A cysteine at the end of a helix stands out in this site on the chemotaxis protein CheX from a Chloroflexota bacterium, offering a small, nonpolar foothold on a surface rich in acidic residues. The binder is a helical miniprotein of 69 residues. Nothing here rests on a binding experiment: every structure and every effect is a prediction.

Target sequence: MKAEFVNAFLTPALDVWKKELGQDLTYNGAHSMSGTFTTEDLTAIIGVTGGLKGNVFYELSNATALAVAGVMCGTTFEELDEVGMSAIGELANIITGNATIELAAAQYVCDISPPVLLSRGAHISVTNPQIRASFESAIGAMSIRIGLTEAAARQAA

Starting binder sequence: SKTPVEVLKELLRMYFRGKSKEAIEEYGAKEFKTFNREQLRELLKMIQNISKTIREEFQFLIRLVKSLL

Backbone model:
């Protein structure tokens, strides 16, 4: 996986976190990952198609997800209901949408799917390489797991 | 009767489900008229402090609450 695919998410993550949540987000580095993994307490999954294909996973602990949903919705959550989960999905959608602008500037024109929310850990099995970018803020940590590859039929398109 | 928090969460639920601006406004107009001034101020504070993207979409609700104060 090319580093530019991961780099396209870094500035959008920092900018969106600040604009939507009023919080500074600190990037803590990235690590190559492969094979099967278990998701965190809450995961937003966005599919990517077009010039690149694959998935992007936004992973939060339950405590972080409650804090983020609370800021987004202007109220306190004791547990994540449909509204709280939808707010997390909206945040993921905004970050990924801005990242696709960065990817288009790098000559990868992509479309994204609506987010899918997992409210507890799931066993995910993938065969393609992934990179996990880690971030933290005053209201909690977040990671972005990126598994994007160039479309196989590039010359046929 | 509903609280300001309950009404806010329903407005957000309608928004996330993709309901039209007209449907959201109609619901808001109906529920806000049942609120006293303290409840309207509480609701206004909450709406003005939600995330930027949603708040921009909810400007018509902010104007409606202010018109009732």

In the starting model, binder helix 1 lays L12 against the target's C73 and V83, and F16 against V83, S86, A87 and E90. Along the same helix, K9 forms a salt bridge with target D81, while R13 and R17 pair with target E82. Farther down the binder chain, loop residues I50 and S51 meet target C73 and M72, and K52 and T53 begin helix 4 beside target E20. Each variant is compared with the reference, meaning the best design so far, which at first is this one.

The first swap, F16→K, is predicted to destabilize the complex severely. The phenylalanine covers a stretch of target helix from V83 to E90, whereas the lysine variant cannot be placed on the target with confidence. Although a lysine could in principle pair with E90, it is probably a poor substitute for a broad ring over the small S86 and A87.

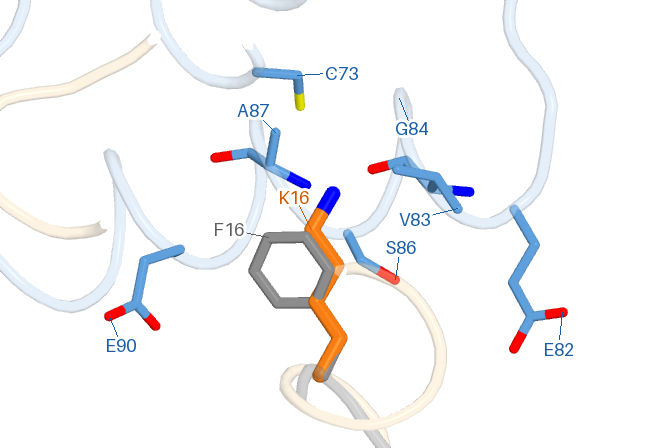
F16→K overlaid on the reference pose near target V83, S86, A87 and E90, with the old side chain gray, the new one orange and target residues blue. Only one of the repeated predictions is pictured each time, with dashes for its possible hydrogen bonds; some don't hold up in repeat predictions, and the text doesn't count them.

T53→V is predicted to be strongly deleterious. Near the start of helix 4, the threonine rests on target I94 and hydrogen bonds to target E20 through both backbone and side chain. With valine, no reliable binding mode emerges. The two side chains are almost the same shape, so the missing hydroxyl is the likely cause.

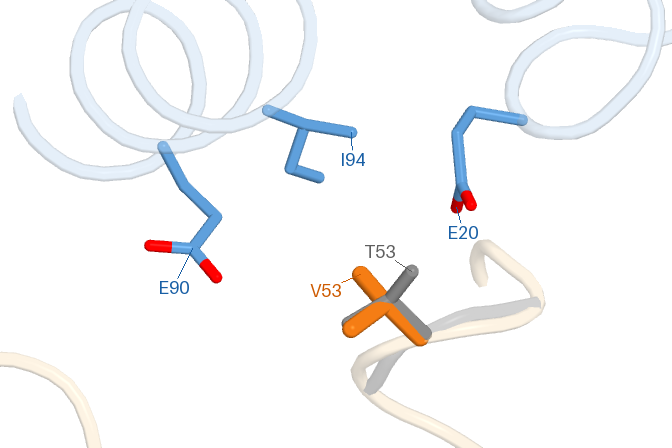
T53→V with target E20, E90 and I94.

In helix 1, R13→M is predicted to be neutral, and the reference keeps its arginine. Methionine gives up the salt bridge to target E82 but still lies against E82 and V83, and binder K9 picks up contact with V83. This salt bridge seems dispensable, perhaps because binder R17 also pairs with E82.

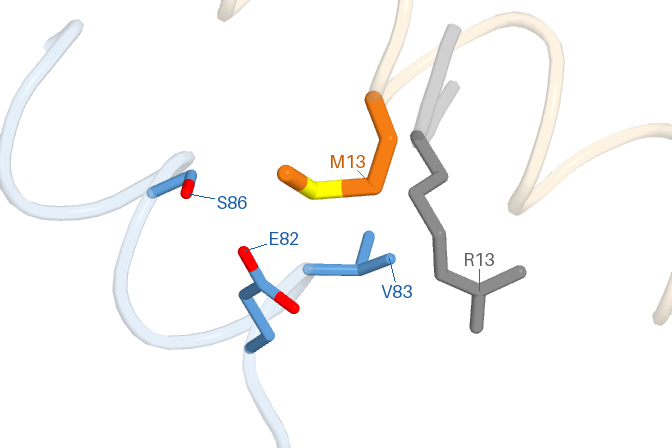
R13→M beside target E82, V83 and S86.

A large destabilization is predicted for N49→Y. The helix 3 asparagine only grazes target V71 and G74, yet tyrosine leaves the binder without a dependable placement. The ring may be too bulky for this spot, though such faint original contacts cannot establish that.

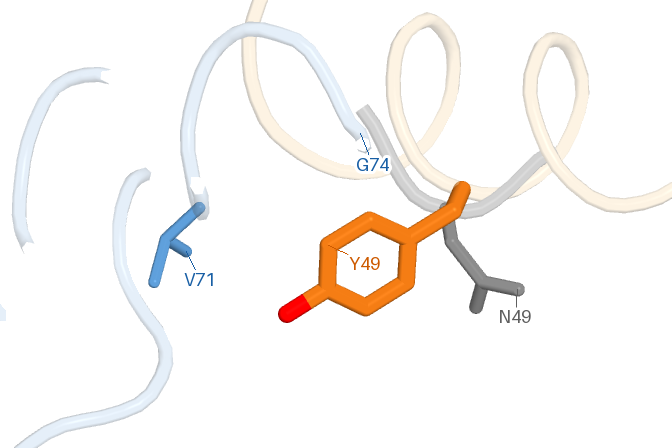
N49→Y superimposed on the reference pose, with target V71 and G74.

The loop swap I50→L is predicted to be highly deleterious. Both isomers sit against target C73, so the contacts alone do not explain the difference. One reading is that the fit around the cysteine is sensitive to where the side chain branches.

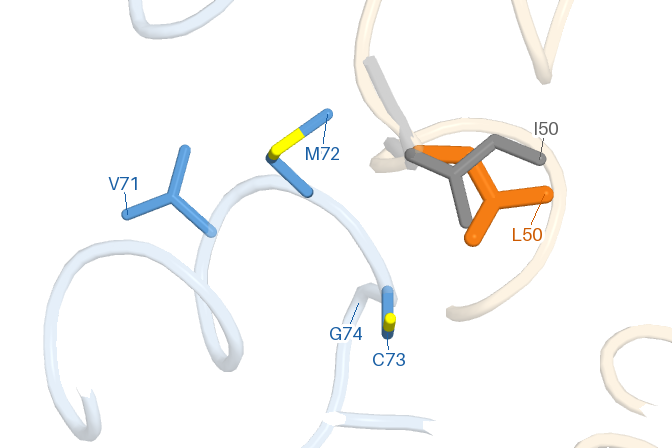
I50→L next to target V71, M72, C73 and G74.

V5→L, early in helix 1, is predicted to destabilize the complex. Valine just brushes target T75, and the longer leucine makes fuller contact with it. Added contact is therefore no guarantee of a better design, and the source of the penalty is unclear.

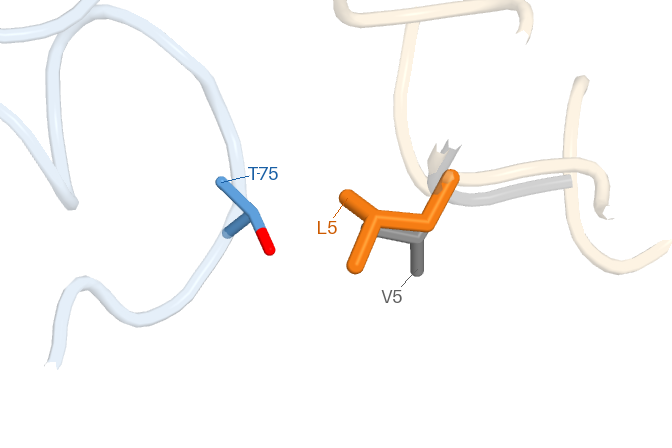
V5→L and target T75.

At the start of helix 4, K52→F is predicted to stabilize the complex. The backbone hydrogen bond to target E20 survives, and the ring now leans on target K19. Elsewhere, binder Y15 gains a hydrogen bond to target E90. Plausibly, the ring uses the hydrocarbon stem of the target's lysine as a nonpolar surface, where another positive charge was a poor neighbor. This variant becomes the reference.

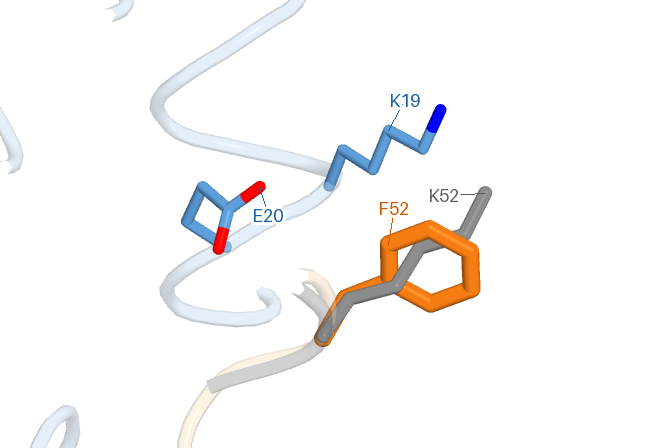
K52→F with target K19 and E20.

K45→S is predicted to be neutral and is not carried forward. Neither side chain at this helix 3 position keeps any lasting contact with the target. The hydrogen bond from binder Y15 to target E90 disappears at no evident cost, which suggests that the gain from F52 owes more to the ring's own packing.

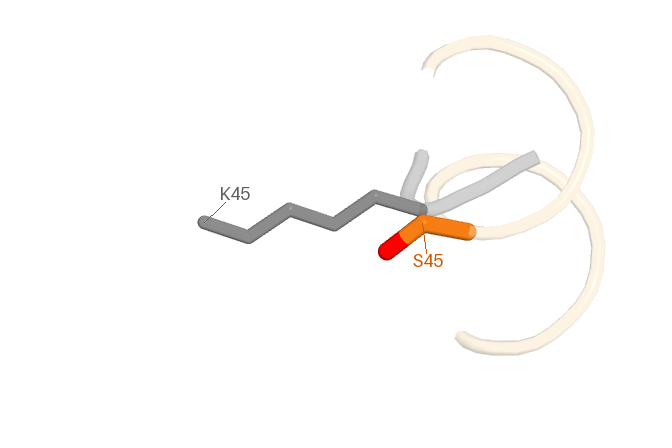
K45→S, with no target residue near enough to draw.

In the binder loop after helix 1, K19→A is predicted to be beneficial. This residue, distinct from the target's K19, has no persistent contact with the target as either lysine or alanine, so the interface offers no explanation. An effect on the loop's own conformation is one possibility. A19 joins F52 in the reference.

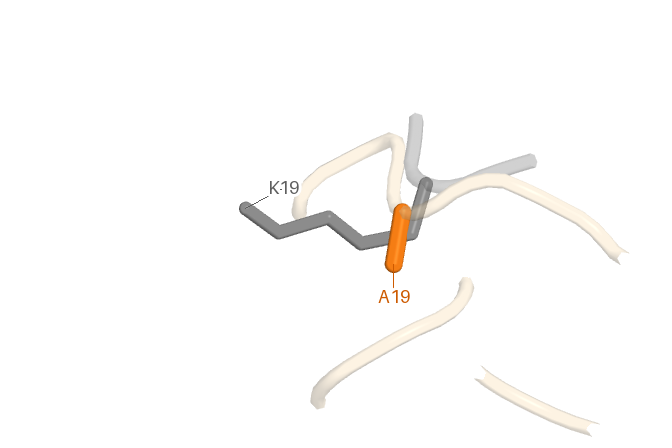
Binder K19→A, with no target residue within drawing range.

I50→M is predicted to stabilize the complex. Methionine lies on target C73 as isoleucine does, but new contacts appear around it: binder L8 meets target T75, binder M46 meets target G74, and the side chain of binder S51 hydrogen bonds to the backbone of target M72. A flexible, unbranched chain may let the surfaces settle together in a way that neither isoleucine nor leucine allows. The reference now carries A19, M50 and F52.

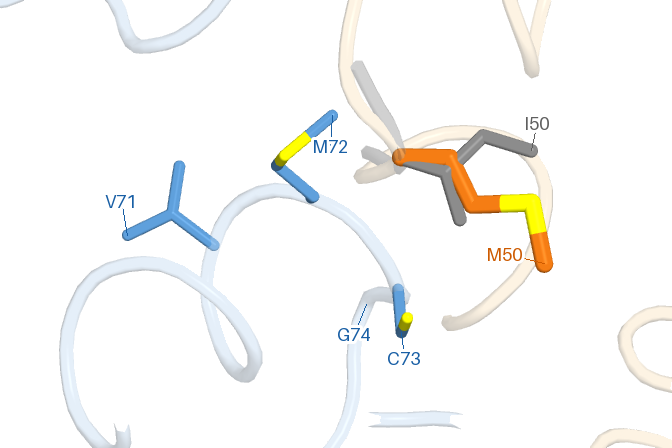
I50→M alongside target V71, M72, C73 and G74.

For L8→F in helix 1, the predicted effect is strongly deleterious. The ring keeps leucine's contact with target T75 and also reaches C73, while binder S51 gains a hydrogen bond to target E20. However, binder M46 loses its packing against target G74, as does binder F52 against E20. The larger side chain seems to act as a wedge, gaining contact locally while disturbing the fit elsewhere.

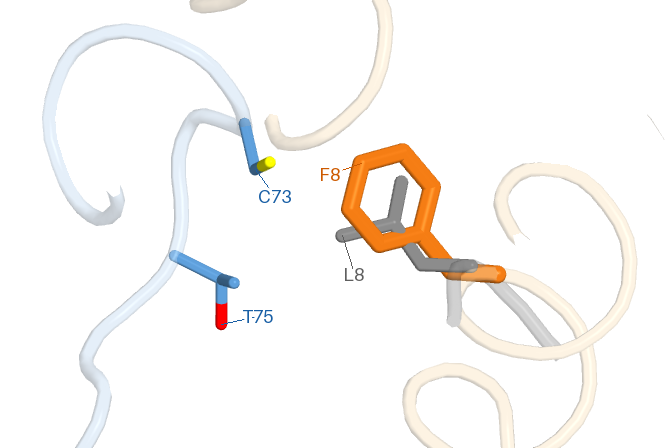
L8→F with target C73 and T75.

F16→M is predicted to destabilize the complex greatly. Methionine still covers target S86 and A87 but drops the contact with E90, and the side chain of binder S51 loses its hydrogen bond to the target M72 backbone. Being nonpolar is apparently insufficient here without the ring's breadth and rigidity.

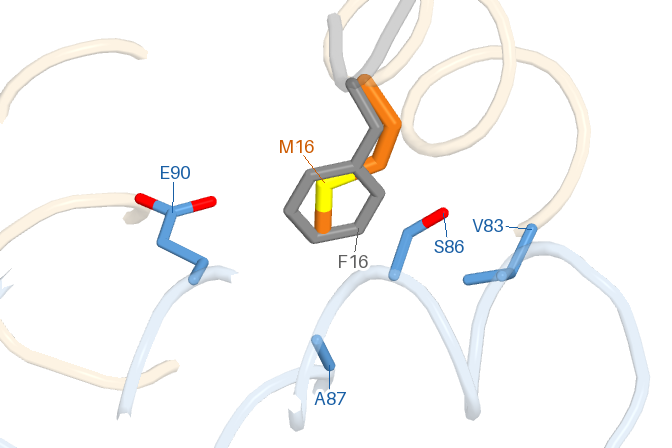
F16→M facing target V83, S86, A87 and E90.

The charge reversal K9→D is predicted to be severely deleterious. Lysine lies against target F77 and pairs with target D81; aspartate does neither and puts a negative charge beside D81. Binder R13 takes up a salt bridge to D81 and binder S51 bonds to target E20, but binder L8, M46 and F52 lose their packing on T75, G74 and E20, respectively. Repulsion and lost packing probably combine to shift the binder.

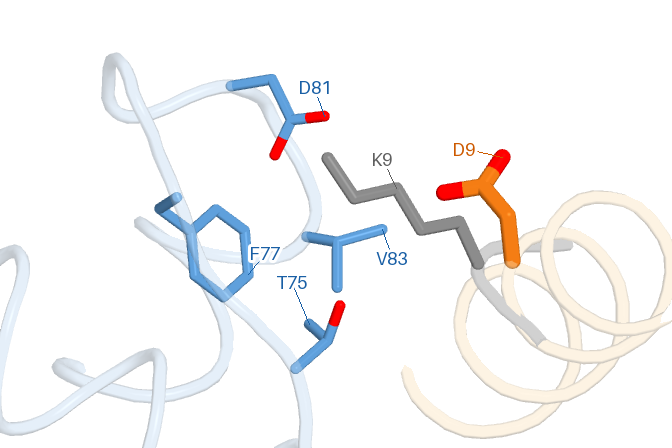
K9→D among target T75, F77, D81 and V83.

With M50→Y, the complex is predicted to be much less stable. Methionine's contact with target C73 gives way to a model with no trustworthy binding arrangement. A rigid ring likely demands too much room in a spot that already appears to discriminate among aliphatic shapes.

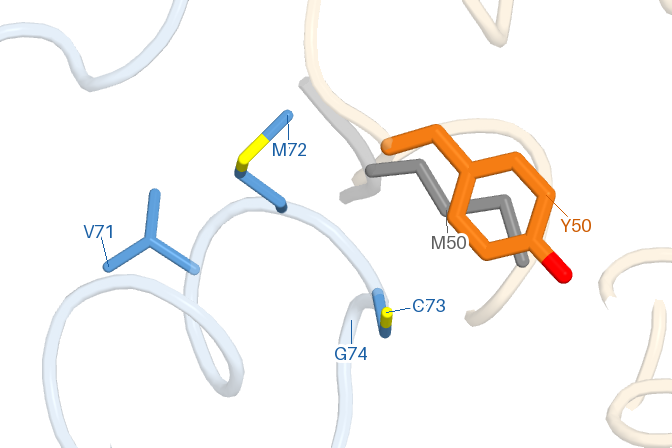
M50→Y near target V71, M72, C73 and G74.

At the same position, M50→S is predicted to be strongly deleterious. The binder adopts a different pose, in which serine has left target C73 and only skims target C110. A short, polar side chain presumably cannot supply the nonpolar cover that holds this loop over C73.

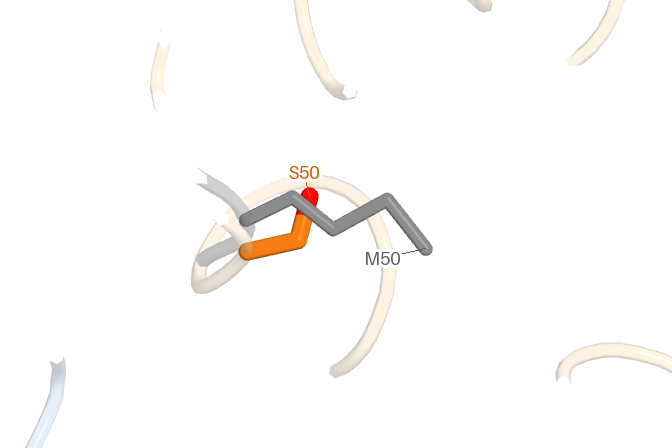
M50→S with the reference binder overlaid on the new pose and no target residue close enough to show.

L43→Q is predicted to destabilize the complex sharply. This helix 3 leucine makes no sustained contact with the target, yet the glutamine variant has no convincing docked structure. The leucine may support the binder's own hydrophobic core, where a polar amide could unsettle the helices that present the binding surface.

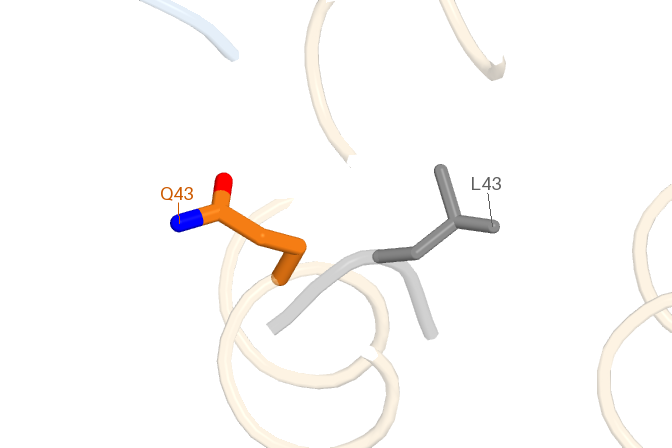
L43→Q laid over the reference pose, with no target residue close enough to appear.

The prediction for the loop swap S51→E is a large destabilization. Glutamate keeps the packing on target E20 and M72 and the backbone-to-backbone hydrogen bond with M72. It lacks serine's side-chain bond to that backbone, however, and brings a negative charge close to E20, against which binder F52 no longer packs. Both the repulsion and the missing hydroxyl could contribute.

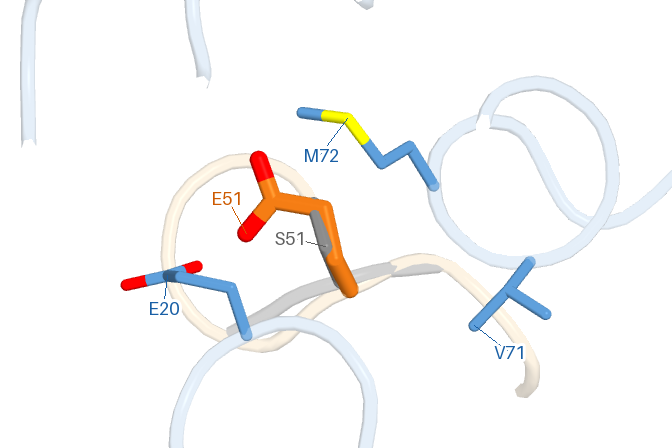
S51→E with target E20, V71 and M72.

F16→H is predicted to be highly deleterious. Histidine touches target S86 and E90 but loses A87, and the bond from the binder's S51 side chain to the target M72 backbone goes too. A smaller, more polar ring thus joins lysine and methionine in falling short, suggesting that this position needs size, flatness and nonpolar character together.

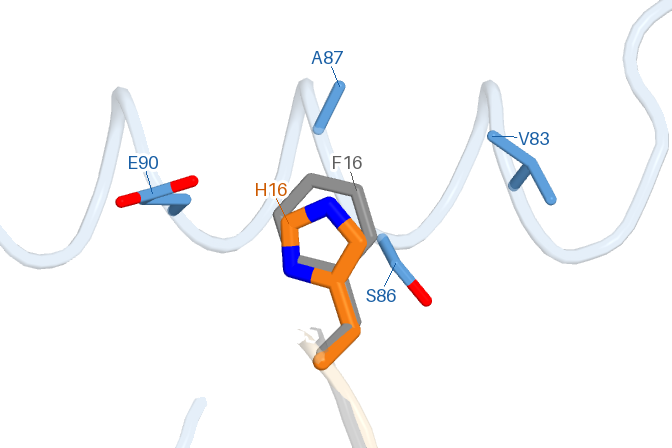
F16→H beside target V83, S86, A87 and E90.

The best design overall combines K19→A, I50→M and K52→F, and is predicted to form a far more stable complex than the starting binder, with a confidently modelled interface.

Final binder sequence: SKTPVEVLKELLRMYFRGASKEAIEEYGAKEFKTFNREQLRELLKMIQNMSFTIREEFQFLIRLVKSLL

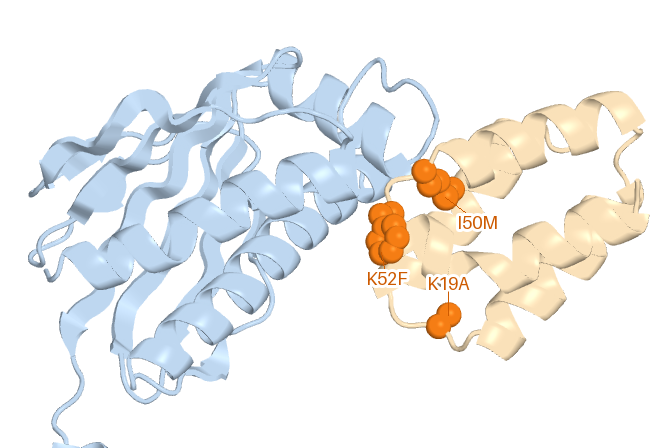
The whole final complex, with the target pale blue, the binder pale orange and the changed side chains A19, M50 and F52 as orange spheres.

The predictions favor a binder that holds this target with both helix 1 and the turn into helix 4. On helix 1, they favor phenylalanine at 16 over target S86, A87 and E90, lysine at 9 against target F77 and D81, and leucine at 8 by target T75. Binder L12 covers target C73 and V83, and R17 pairs with target E82, though neither is tested by a swap. Position 13 tolerates losing its charge when methionine preserves the packing.

Around the turn, the preferred side chains are a flexible, nonpolar methionine at 50 on target C73, a small serine at 51 bonding to the target M72 backbone, an aromatic ring at 52 against target K19, and threonine at 53 offering its hydroxyl to target E20. Away from the interface, the models prefer alanine to lysine at binder position 19 and leucine to glutamine at 43. They disfavor acidic side chains facing target D81 or E20, extra bulk at binder positions 5, 8 and 49, and leucine, tyrosine or serine in place of a methionine over the cysteine.